A binder at this site on a Lactobacillus transposase faced a mixed chemical problem: it had to cover aliphatic and aromatic side chains spread over several helices while accommodating the lysines, arginines and other polar groups among them. All binding outcomes and structures described here were computational predictions, not measurements.

Target sequence: KAHFQRCLVHVMRNICAKVRVDDRGKIMNEFKQVHQQTNKEEATAVLHDFYTKWGKVYSHVIRSLKDIEPDLLVFYNYPKQIRASIYSTNMIESFNNVIKRKAKPKAEFPK

Starting design, a three-helix minibinder of 65 residues: NRIRRKFNRAAGIAADVVEENPDKSPDDIVDLIQESTRELVLRDPETAVIVYFLLENTFMYLFQQ

Folding the sequences together gives this model.
Amino acid sequence: KAHFQRCLVHVMRNICAKVRVDDRGKIMNEFKQVHQQTNKEEATAVLHDFYTKWGKVYSHVIRSLKDIEPDLLVFYNYPKQIRASIYSTNMIESFNNVIKRKAKPKAEFPK
Amino acid sequence: NRIRRKFNRAAGIAADVVEENPDKSPDDIVDLIQESTRELVLRDPETAVIVYFLLENTFMYLFQQ
């Protein structure tokens, strides 16, 4: 039974809802780096650096992340081979290009 | 290879959901992707990890639009 993915998407939604628009891209990209490490130990170090940086401005957000820290690291319980394959730049770039093509722009409005 | 094939299968489902739902919020699209991949995720722990990654990347891309 694999129901764990919704938890991290929920975390990302909560971060975005609580930070200023100008910070959202940067904070989400930096948070994503927690899942791009070789092992749980390196990821924990990256996560704690993240807490230090953003806790100066968004202490409430960081406190809530600290409360659920084990859930943020559960990704590293999965086999290293699958994790390494997913973070291959080829597969990630391919998927992002597909999504970019499939997510048709809605910005072209008639006035 | 096995991981790439599983990735491409799940990614195709995610891409189809995105294409078919241009007016839905990023939250709704992520929920639809999760529902559409449920059987694959339940049958295969490797696919569960893959879908986890796809949901994260899809949300981030759509939210930044």
């Amino acid at each position: 039974k694999a129901h764990f993915q919704r938890c991290l998407v929920h975390v990302m939604r909560n971060i975005c809802a609580k930070v200023r628009v100008d910070d959202r891209g940067k904070i989400m990209n930096e948070f994503k780096q927690v899942h791009q490490q070789t092992n749980k130990e390196e990821a924990t170090a990256v996560l704690h650096d993240f807490y230090t940086k953003w806790g100066k401005v968004y202490s409430h957000v960081i406190r809530s992340l600290k409360d659920i820290e084990p859930d943020l690291l559960v990704f590293y319980n999965y086999p290293k081979q699958i994790r390494a394959s997913i973070y291959s730049t080829n597969m990630i770039e391919s998927f992002n290009n597909v999504i970019k093509r499939k997510a048709k722009p809605k910005a072209e409005f008639p006035k | 290879n096995r991981i790439r094939r599983k990735f491409n299968r799940a990614a195709g489902i995610a891409a189809d959901v995105v294409e078919e739902n241009p007016d839905k919020s990023p939250d709704d699209i992520v929920d639809l992707i999760q529902e559409s991949t449920r059987e694959l995720v339940l049958r295969d722990p490797e696919t569960a990890v893959i879908v986890y990654f796809l949901l994260e990347n899809t949300f981030m891309y759509l939210f930044q639009q």

Each mutant was made from, and compared with, the baseline, meaning the best design up to that point. All edits were to the binder.

## Mutant 1: p.Leu54Trp

Leu54, in binder helix 3, rested against target Phe95. Replacing it with tryptophan was predicted to weaken binding, so the starting design remained the baseline. The mutant could not be placed reliably on the target, possibly because the indole needed more room than Phe95 allowed.

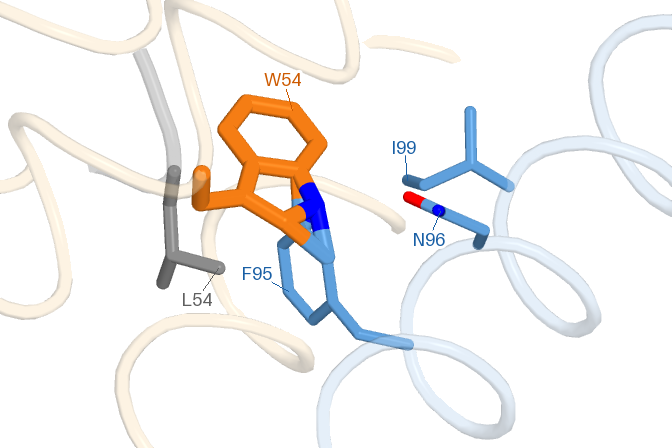
The p.Leu54Trp site, with the old side chain gray, the new one orange, and target Phe95, Asn96 and Ile99 blue. These views use one predicted model apiece and draw its polar contacts as dashes; the discussion ignores those that don't recur across predictions.

## Mutant 2: p.Phe7Ile and p.Val18Tyr

In helix 1, Phe7 touched target Met91 and Phe95, while Val18 met target Ile99 and Ala103. Predicted affinity decreased, and both edits were dropped. No dependable binding pose emerged. Either the lost ring at position 7 or the added bulk at 18 could have spoiled the fit.

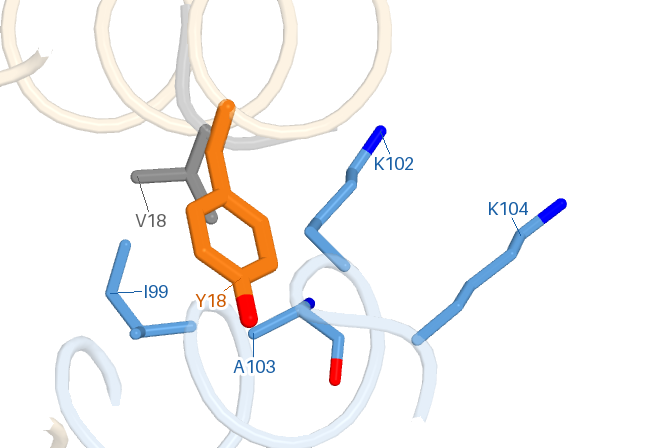
The p.Val18Tyr edit overlaid on the baseline pose, near target Ile99, Lys102 and Ala103.

## Mutant 3: p.Gln64Leu

Near the end of helix 3, Gln64 only grazed target Gly25 and Asn29. Leucine left predicted affinity essentially unchanged, and the baseline stood. It lay against target Arg24 and Met28, while binder Ile50 lost touch with target Ile82, so gain and loss may have cancelled.

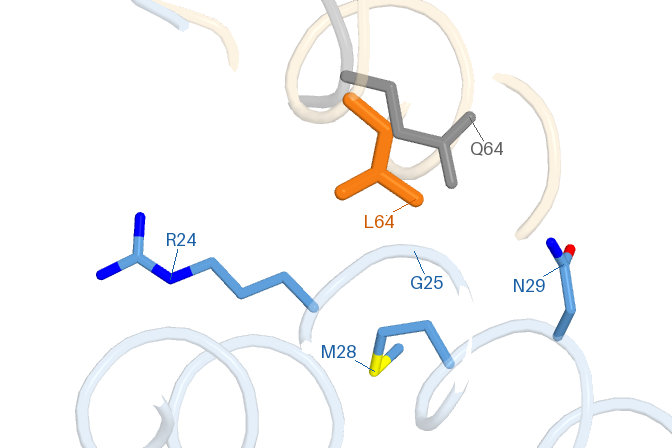
The p.Gln64Leu site with target Arg24, Gly25, Met28 and Asn29.

## Mutant 4: p.Pro22Asp and p.Glu56Tyr

Loop residue Pro22 had no consistent target partner, whereas Glu56 in helix 3 contacted target Met12 and Lys32 and hydrogen-bonded to target His35. The pair was predicted to weaken binding and was discarded. The modelled complex was too uncertain to read, although exchanging a hydrogen-bonding carboxylate for a bulky ring was a plausible cause.

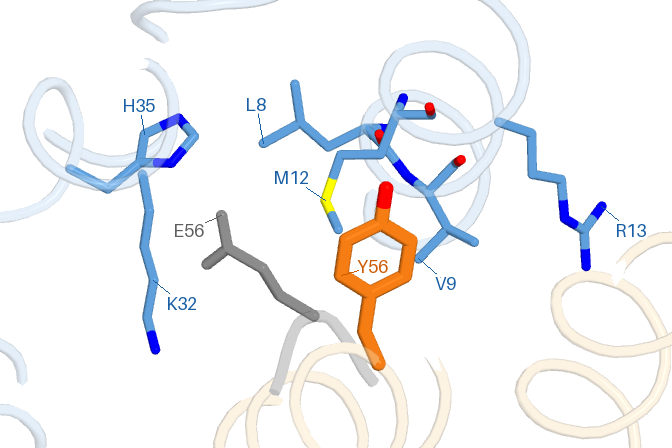
The p.Glu56Tyr edit overlaid on the baseline pose, near target Met12, Lys32 and His35.

## Mutant 5: p.Ala15Tyr and p.Leu54Trp

Ala15 in helix 1 sat against target Lys102, and Leu54 against target Phe95. Enlarging both decreased predicted affinity, and neither edit was kept. No reliable pose was found. Since Trp54 had been unfavorable alone, this said little about Tyr15.

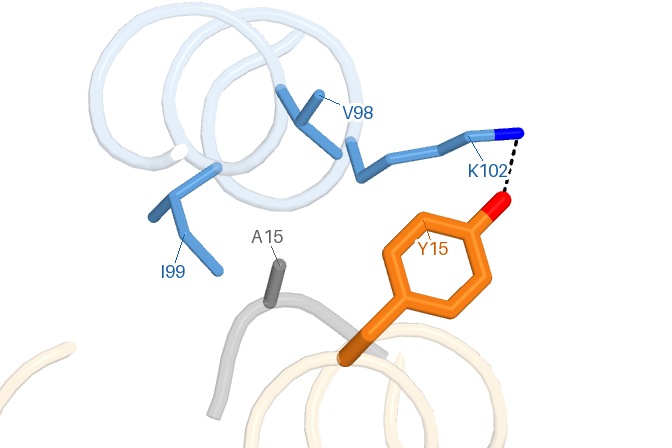
The p.Ala15Tyr site with target Val98, Ile99 and Lys102.

## Mutant 6: p.Pro22Ala and p.Phe53Ile

Pro22 made no lasting contact, while Phe53 in helix 3 lay among target Ile86, Tyr87 and Ile92. Together the edits were predicted to strengthen binding, and this mutant became the baseline.

Ile53 kept those partners and added target Phe75, and Ala22 reached target Lys106. Binder Phe7 also gained target Ile86. A compact branched side chain may have suited this hydrophobic cluster better than a flat ring, or removing proline may have relaxed the loop; the effects were not separated.

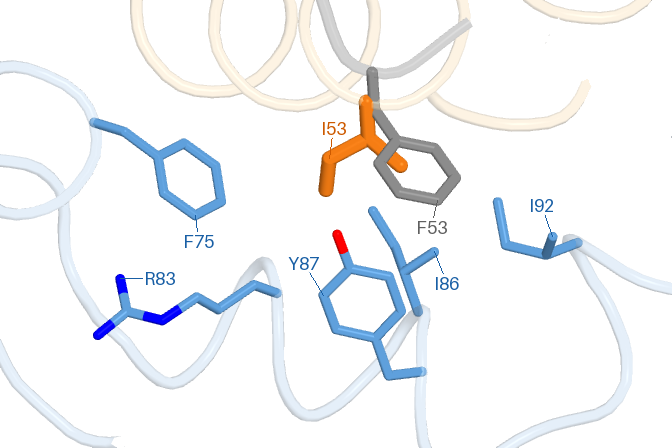
The p.Phe53Ile site with target Phe75, Ile86, Tyr87 and Ile92.

## Mutant 7: p.Ala15Ile and p.Glu56His

In the new baseline, Ala15 touched target Lys102, and Glu56 met target Leu8 and hydrogen-bonded to target His35. Predicted affinity fell, and the edits were set aside. Ile15 extended to target Phe95 and Val98, while His56 lay against target Met12 and Lys32 without the hydrogen bond. That polar loss may have outweighed the extra hydrophobic contact.

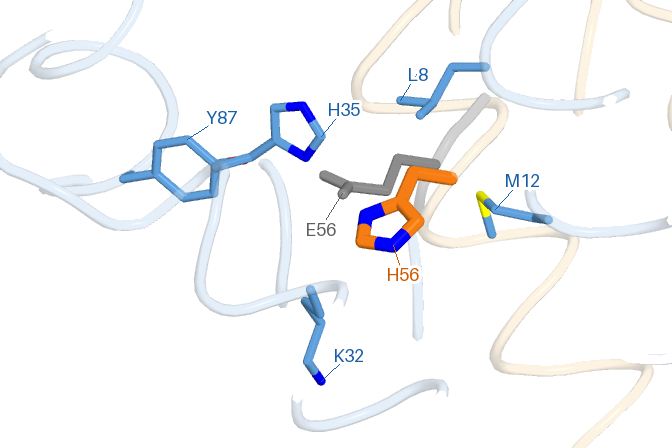
The p.Glu56His site with target Leu8, Met12, Lys32 and His35.

## Mutant 8: p.Ala11Arg and p.Leu55Val

Ala11 in helix 1 faced target Phe95, and Leu55 in helix 3 touched target Gln5. A large decrease in predicted affinity ruled out this pair. The binder had no trustworthy placement. A long, charged arginine probably fitted poorly against the target's ring, though valine's low helix propensity could also have contributed.

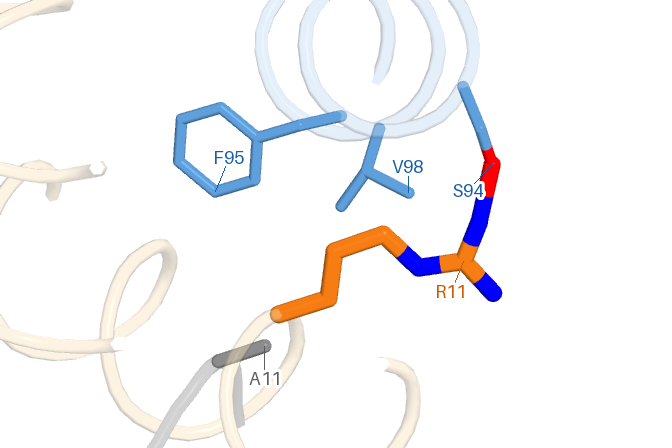
The p.Ala11Arg site with target Ser94, Phe95 and Val98.

## Mutant 9: p.Ala15Glu and p.Phe59Glu

Ala15 bordered target Lys102, and Phe59 in helix 3 covered target Met12 and Met28. The glutamates were predicted to weaken binding and were not retained. Glu15 contacted target Phe95, Val98 and Lys102 without forming a salt bridge, and Glu59 merely brushed the methionines and their neighbors. Placing charge against nonpolar surface was a likely cost at either position.

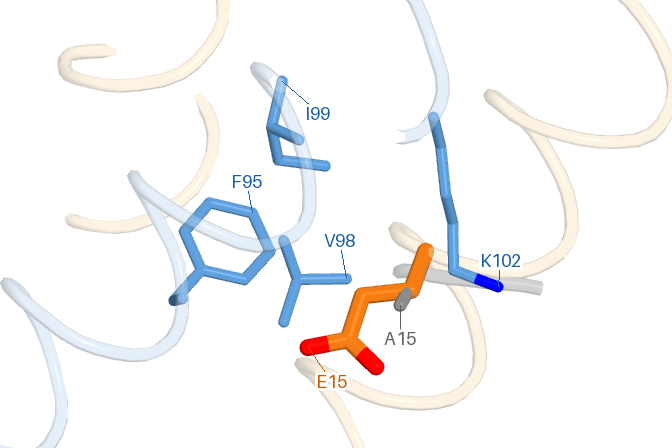
The p.Ala15Glu site with target Phe95, Val98 and Lys102.

## Mutant 10: p.Glu19Ser and p.Ile53Phe

Glu19 in helix 1 formed a salt bridge with target Lys102, and Ile53 contacted target Phe75, Ile86, Tyr87 and Ile92. With both replaced, predicted affinity decreased, leaving the baseline in place. Ser19 still touched the lysine but could not pair with its charge, Phe53 missed target Ile92, and binder Glu56 lost its hydrogen bond to target His35. This fitted a preference for Ile53, but the missing salt bridge could equally have explained it.

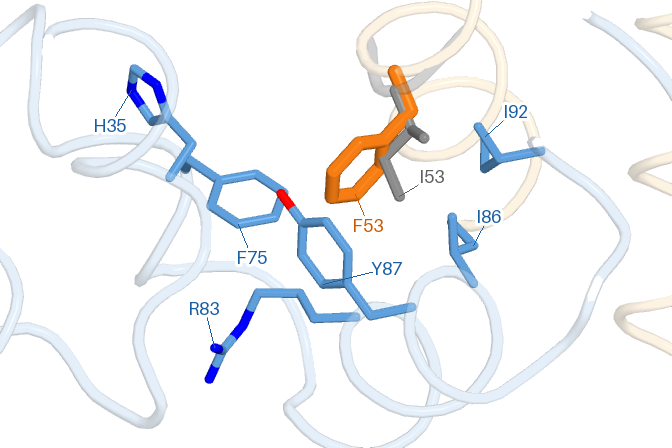
The p.Ile53Phe site with target His35, Phe75, Ile86, Tyr87 and Ile92.

## Mutant 11: p.Tyr61Ile and p.Gln64Leu

In helix 3, Tyr61 lay across target Asn96, Ile99 and Lys100, and Gln64 now hydrogen-bonded to target Asn29. Predicted affinity increased greatly, and both edits entered the baseline.

Ile61 kept the tyrosine's partners, Leu64 covered target Arg24, Gly25 and Met28, and binder Gln34 gained contacts with target Gln5 and Val9. Because Leu64 alone had made little difference, a better fit of the smaller Ile61 seemed the likelier cause. That earlier comparison used another baseline, however, and the edits may have cooperated.

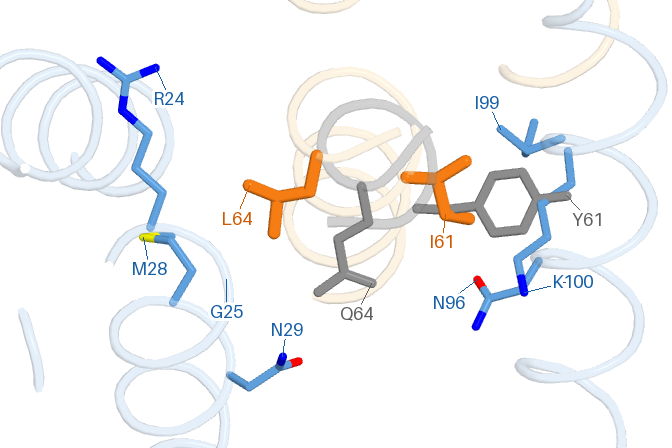
The p.Tyr61Ile and p.Gln64Leu sites with target Arg24, Met28, Asn29, Asn96, Ile99 and Lys100.

## Mutant 12: p.Ile61Phe

This edit put a ring where Ile61 met target Asn96, Ile99 and Lys100. It was predicted to weaken binding sharply, so isoleucine stayed. Phe61 lost target Asn96, and binder Gln34 gave up its recent contacts. Taken with tyrosine, this suggested that the surface suited a branched aliphatic shape better than an aromatic ring, with or without a hydroxyl.

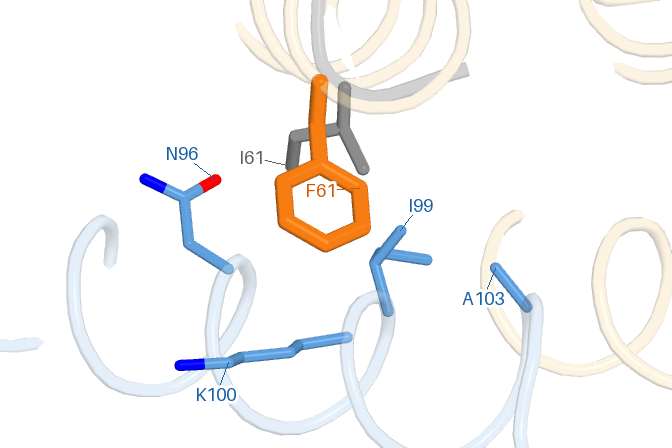
The p.Ile61Phe site with target Asn96, Ile99 and Lys100.

## Mutant 13: p.Leu55Ser and p.Glu56Gln

Leu55 touched target Gln5, while Glu56 lay beside target Lys32 and hydrogen-bonded to target His35. The combination lowered predicted affinity and was dropped. Ser55 had no stable partner, and Gln56 contacted target Met12 and Lys32 but no longer bonded to the histidine. The carboxylate may have mattered, since glutamine is similar in size, but so may the lost leucine packing.

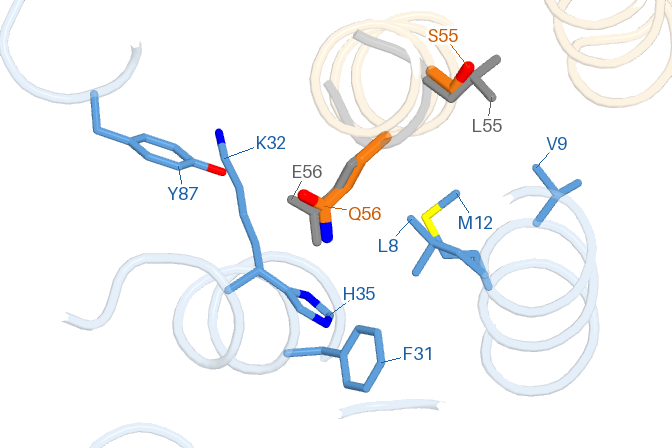
The p.Leu55Ser and p.Glu56Gln sites with target Val9, Met12, Lys32 and His35.

## Mutant 14: p.Phe59Met

Phe59 now spanned target Met12, Arg13, Cys16 and Met28. Methionine brought a large increase in predicted affinity and was carried into the baseline. Met59 settled on a narrower patch, target Val9 and Met12, and binder Glu56 also picked up target Met12. Flexible yet nonpolar, methionine probably followed this surface better than a rigid ring or a charged glutamate could.

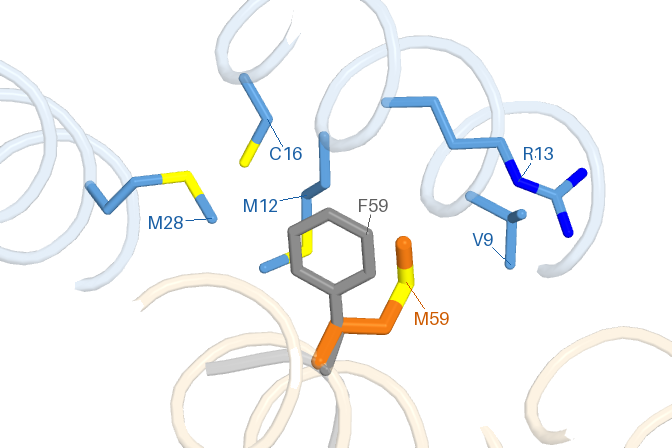
The p.Phe59Met site with target Val9, Met12, Arg13, Cys16 and Met28.

## Mutant 15: p.Val30Ala and p.Phe63Tyr

Val30 in helix 2 touched target Val9, and Phe63 in helix 3 leaned on target Arg13 and Cys16. Predicted affinity held roughly level, and neither edit was adopted. Ala30 kept its partner, while Tyr63 added target Met12 and Met28. Both positions appeared tolerant, unless opposing effects had cancelled.

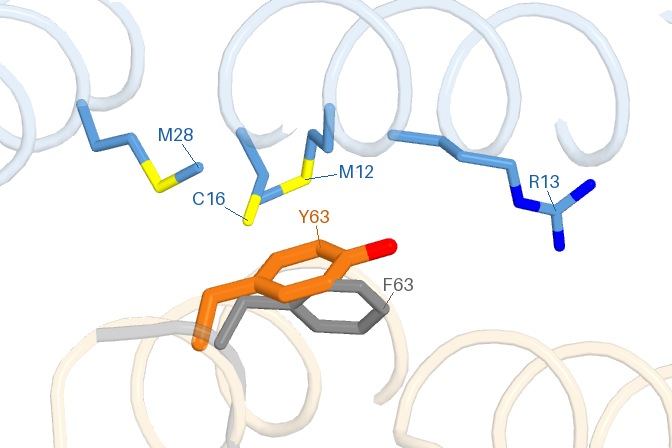
The p.Phe63Tyr site with target Met12, Arg13, Cys16 and Met28.

## Mutant 16: p.Gln34Asn

Gln34 in helix 2 rested on target Val9. Shortening it made no appreciable difference to predicted binding, and the baseline was kept. Asn34 only skimmed target Gln5, which suggested that the valine contact had contributed little.

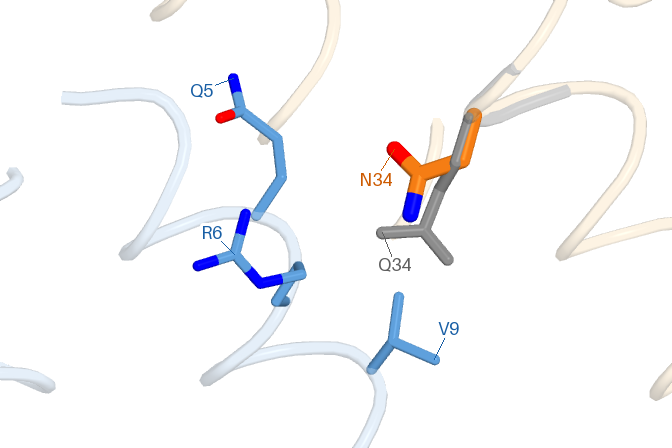
The p.Gln34Asn site with target Gln5, Arg6 and Val9.

## Mutant 17: p.Ala10Leu

Ala10 in helix 1 had no regular contact with the target. Leucine was predicted to weaken binding and was not kept. It found no partner either, but elsewhere binder Ala48 lost its backbone hydrogen bond to target Gln5, and binder Tyr52 left target Phe4. The contacts did not explain how the edit led to these shifts.

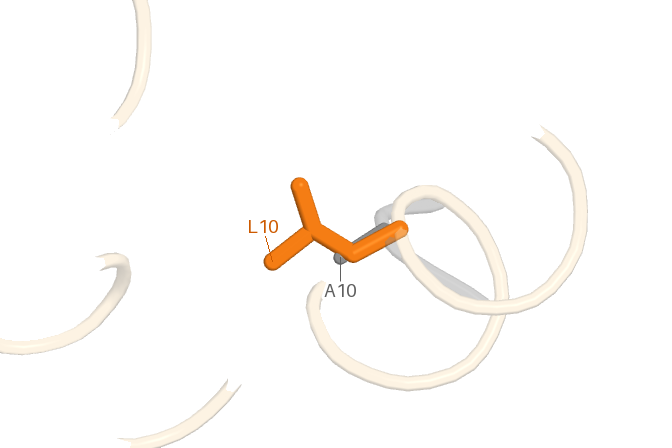
The p.Ala10Leu site, with no target residue close enough to draw.

## Mutant 18: p.Ala48Gly

Ala48 in helix 3 sat against target Phe4, its backbone hydrogen-bonded to target Gln5. Removing its methyl group decreased predicted affinity steeply, so alanine remained. The mutant's position on the target was uncertain. Glycine probably both removed packing and loosened the helix presenting that backbone.

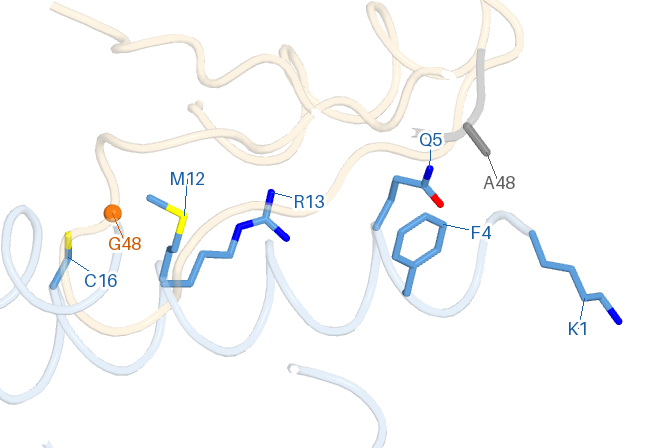
The p.Ala48Gly edit overlaid on the baseline pose, with target Lys1, Phe4 and Gln5.

## Mutant 19: p.Tyr52Asn

Tyr52 in helix 3 nestled among target Phe4, Gln5, Leu8, His35 and Phe75, hydrogen-bonding to the histidine. Asparagine was predicted to weaken binding severely and was rejected. Asn52 retained only target Phe4, and binder Ala48 lost contact with that ring. The short amide apparently could neither fill the space nor reach the histidine.

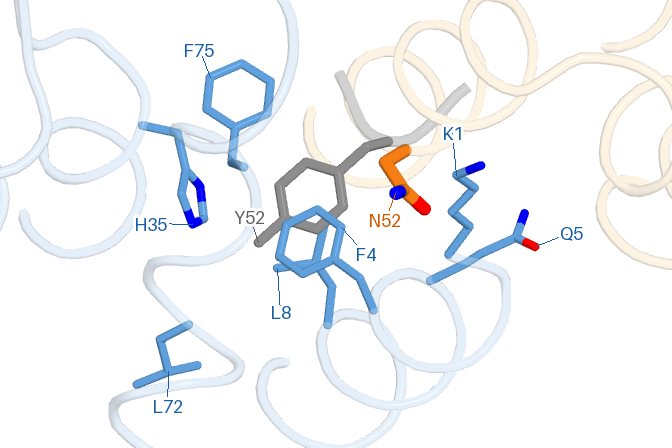
The p.Tyr52Asn site with target Phe4, Gln5, Leu8, His35 and Phe75.

## The final design

Mutant 14 ranked best overall, carrying p.Pro22Ala, p.Phe53Ile, p.Phe59Met, p.Tyr61Ile and p.Gln64Leu. Its predicted affinity was far above that of the starting design, and its interface was modelled with confidence.

Final sequence: NRIRRKFNRAAGIAADVVEENADKSPDDIVDLIQESTRELVLRDPETAVIVYILLENTMMILFLQ

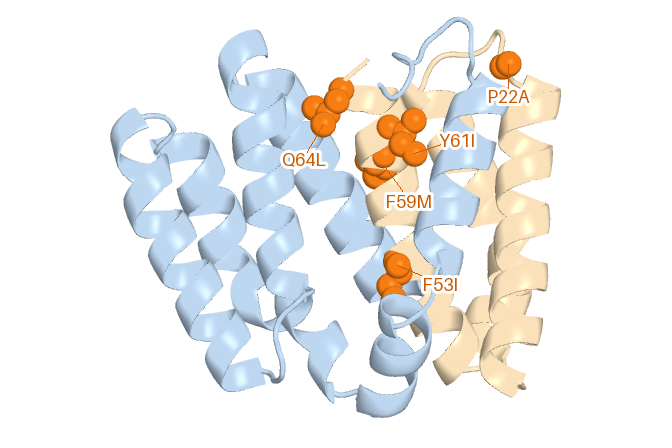
The whole final complex, with the target pale blue, the binder pale orange and side chains that differ from the start as orange spheres.

## What the predictions favored

Binder helix 3 carried most of the interface. Single edits gave the clearest preferences: alanine over glycine at 48, a space-filling, hydrogen-bonding tyrosine at 52, flexible methionine at 59 and branched isoleucine at 61. Paired edits supported, less firmly, Ile53 in the cluster around target Ile86 and Glu56 beside target His35. Ala22 and Leu64 were accommodated without a demonstrated benefit of their own.

In helix 1, the favored designs surrounded target Phe95 with Phe7 and small alanines, set Val18 against target Ile99, and paired Glu19 with target Lys102. Helix 2 tolerated smaller residues at 30 and 34, while its Asp27 and Asp31, never varied, formed salt bridges with target Arg13.

The predictions argued against phenylalanine at binder position 59, aromatic rings at 61, tryptophan at 54, leucine at 10 and, more tentatively, charge at 11 or 59. Overall they favored nonpolar side chains matched to the shape of the surface, with polar partners preserved, over side chains that simply touched more of the target.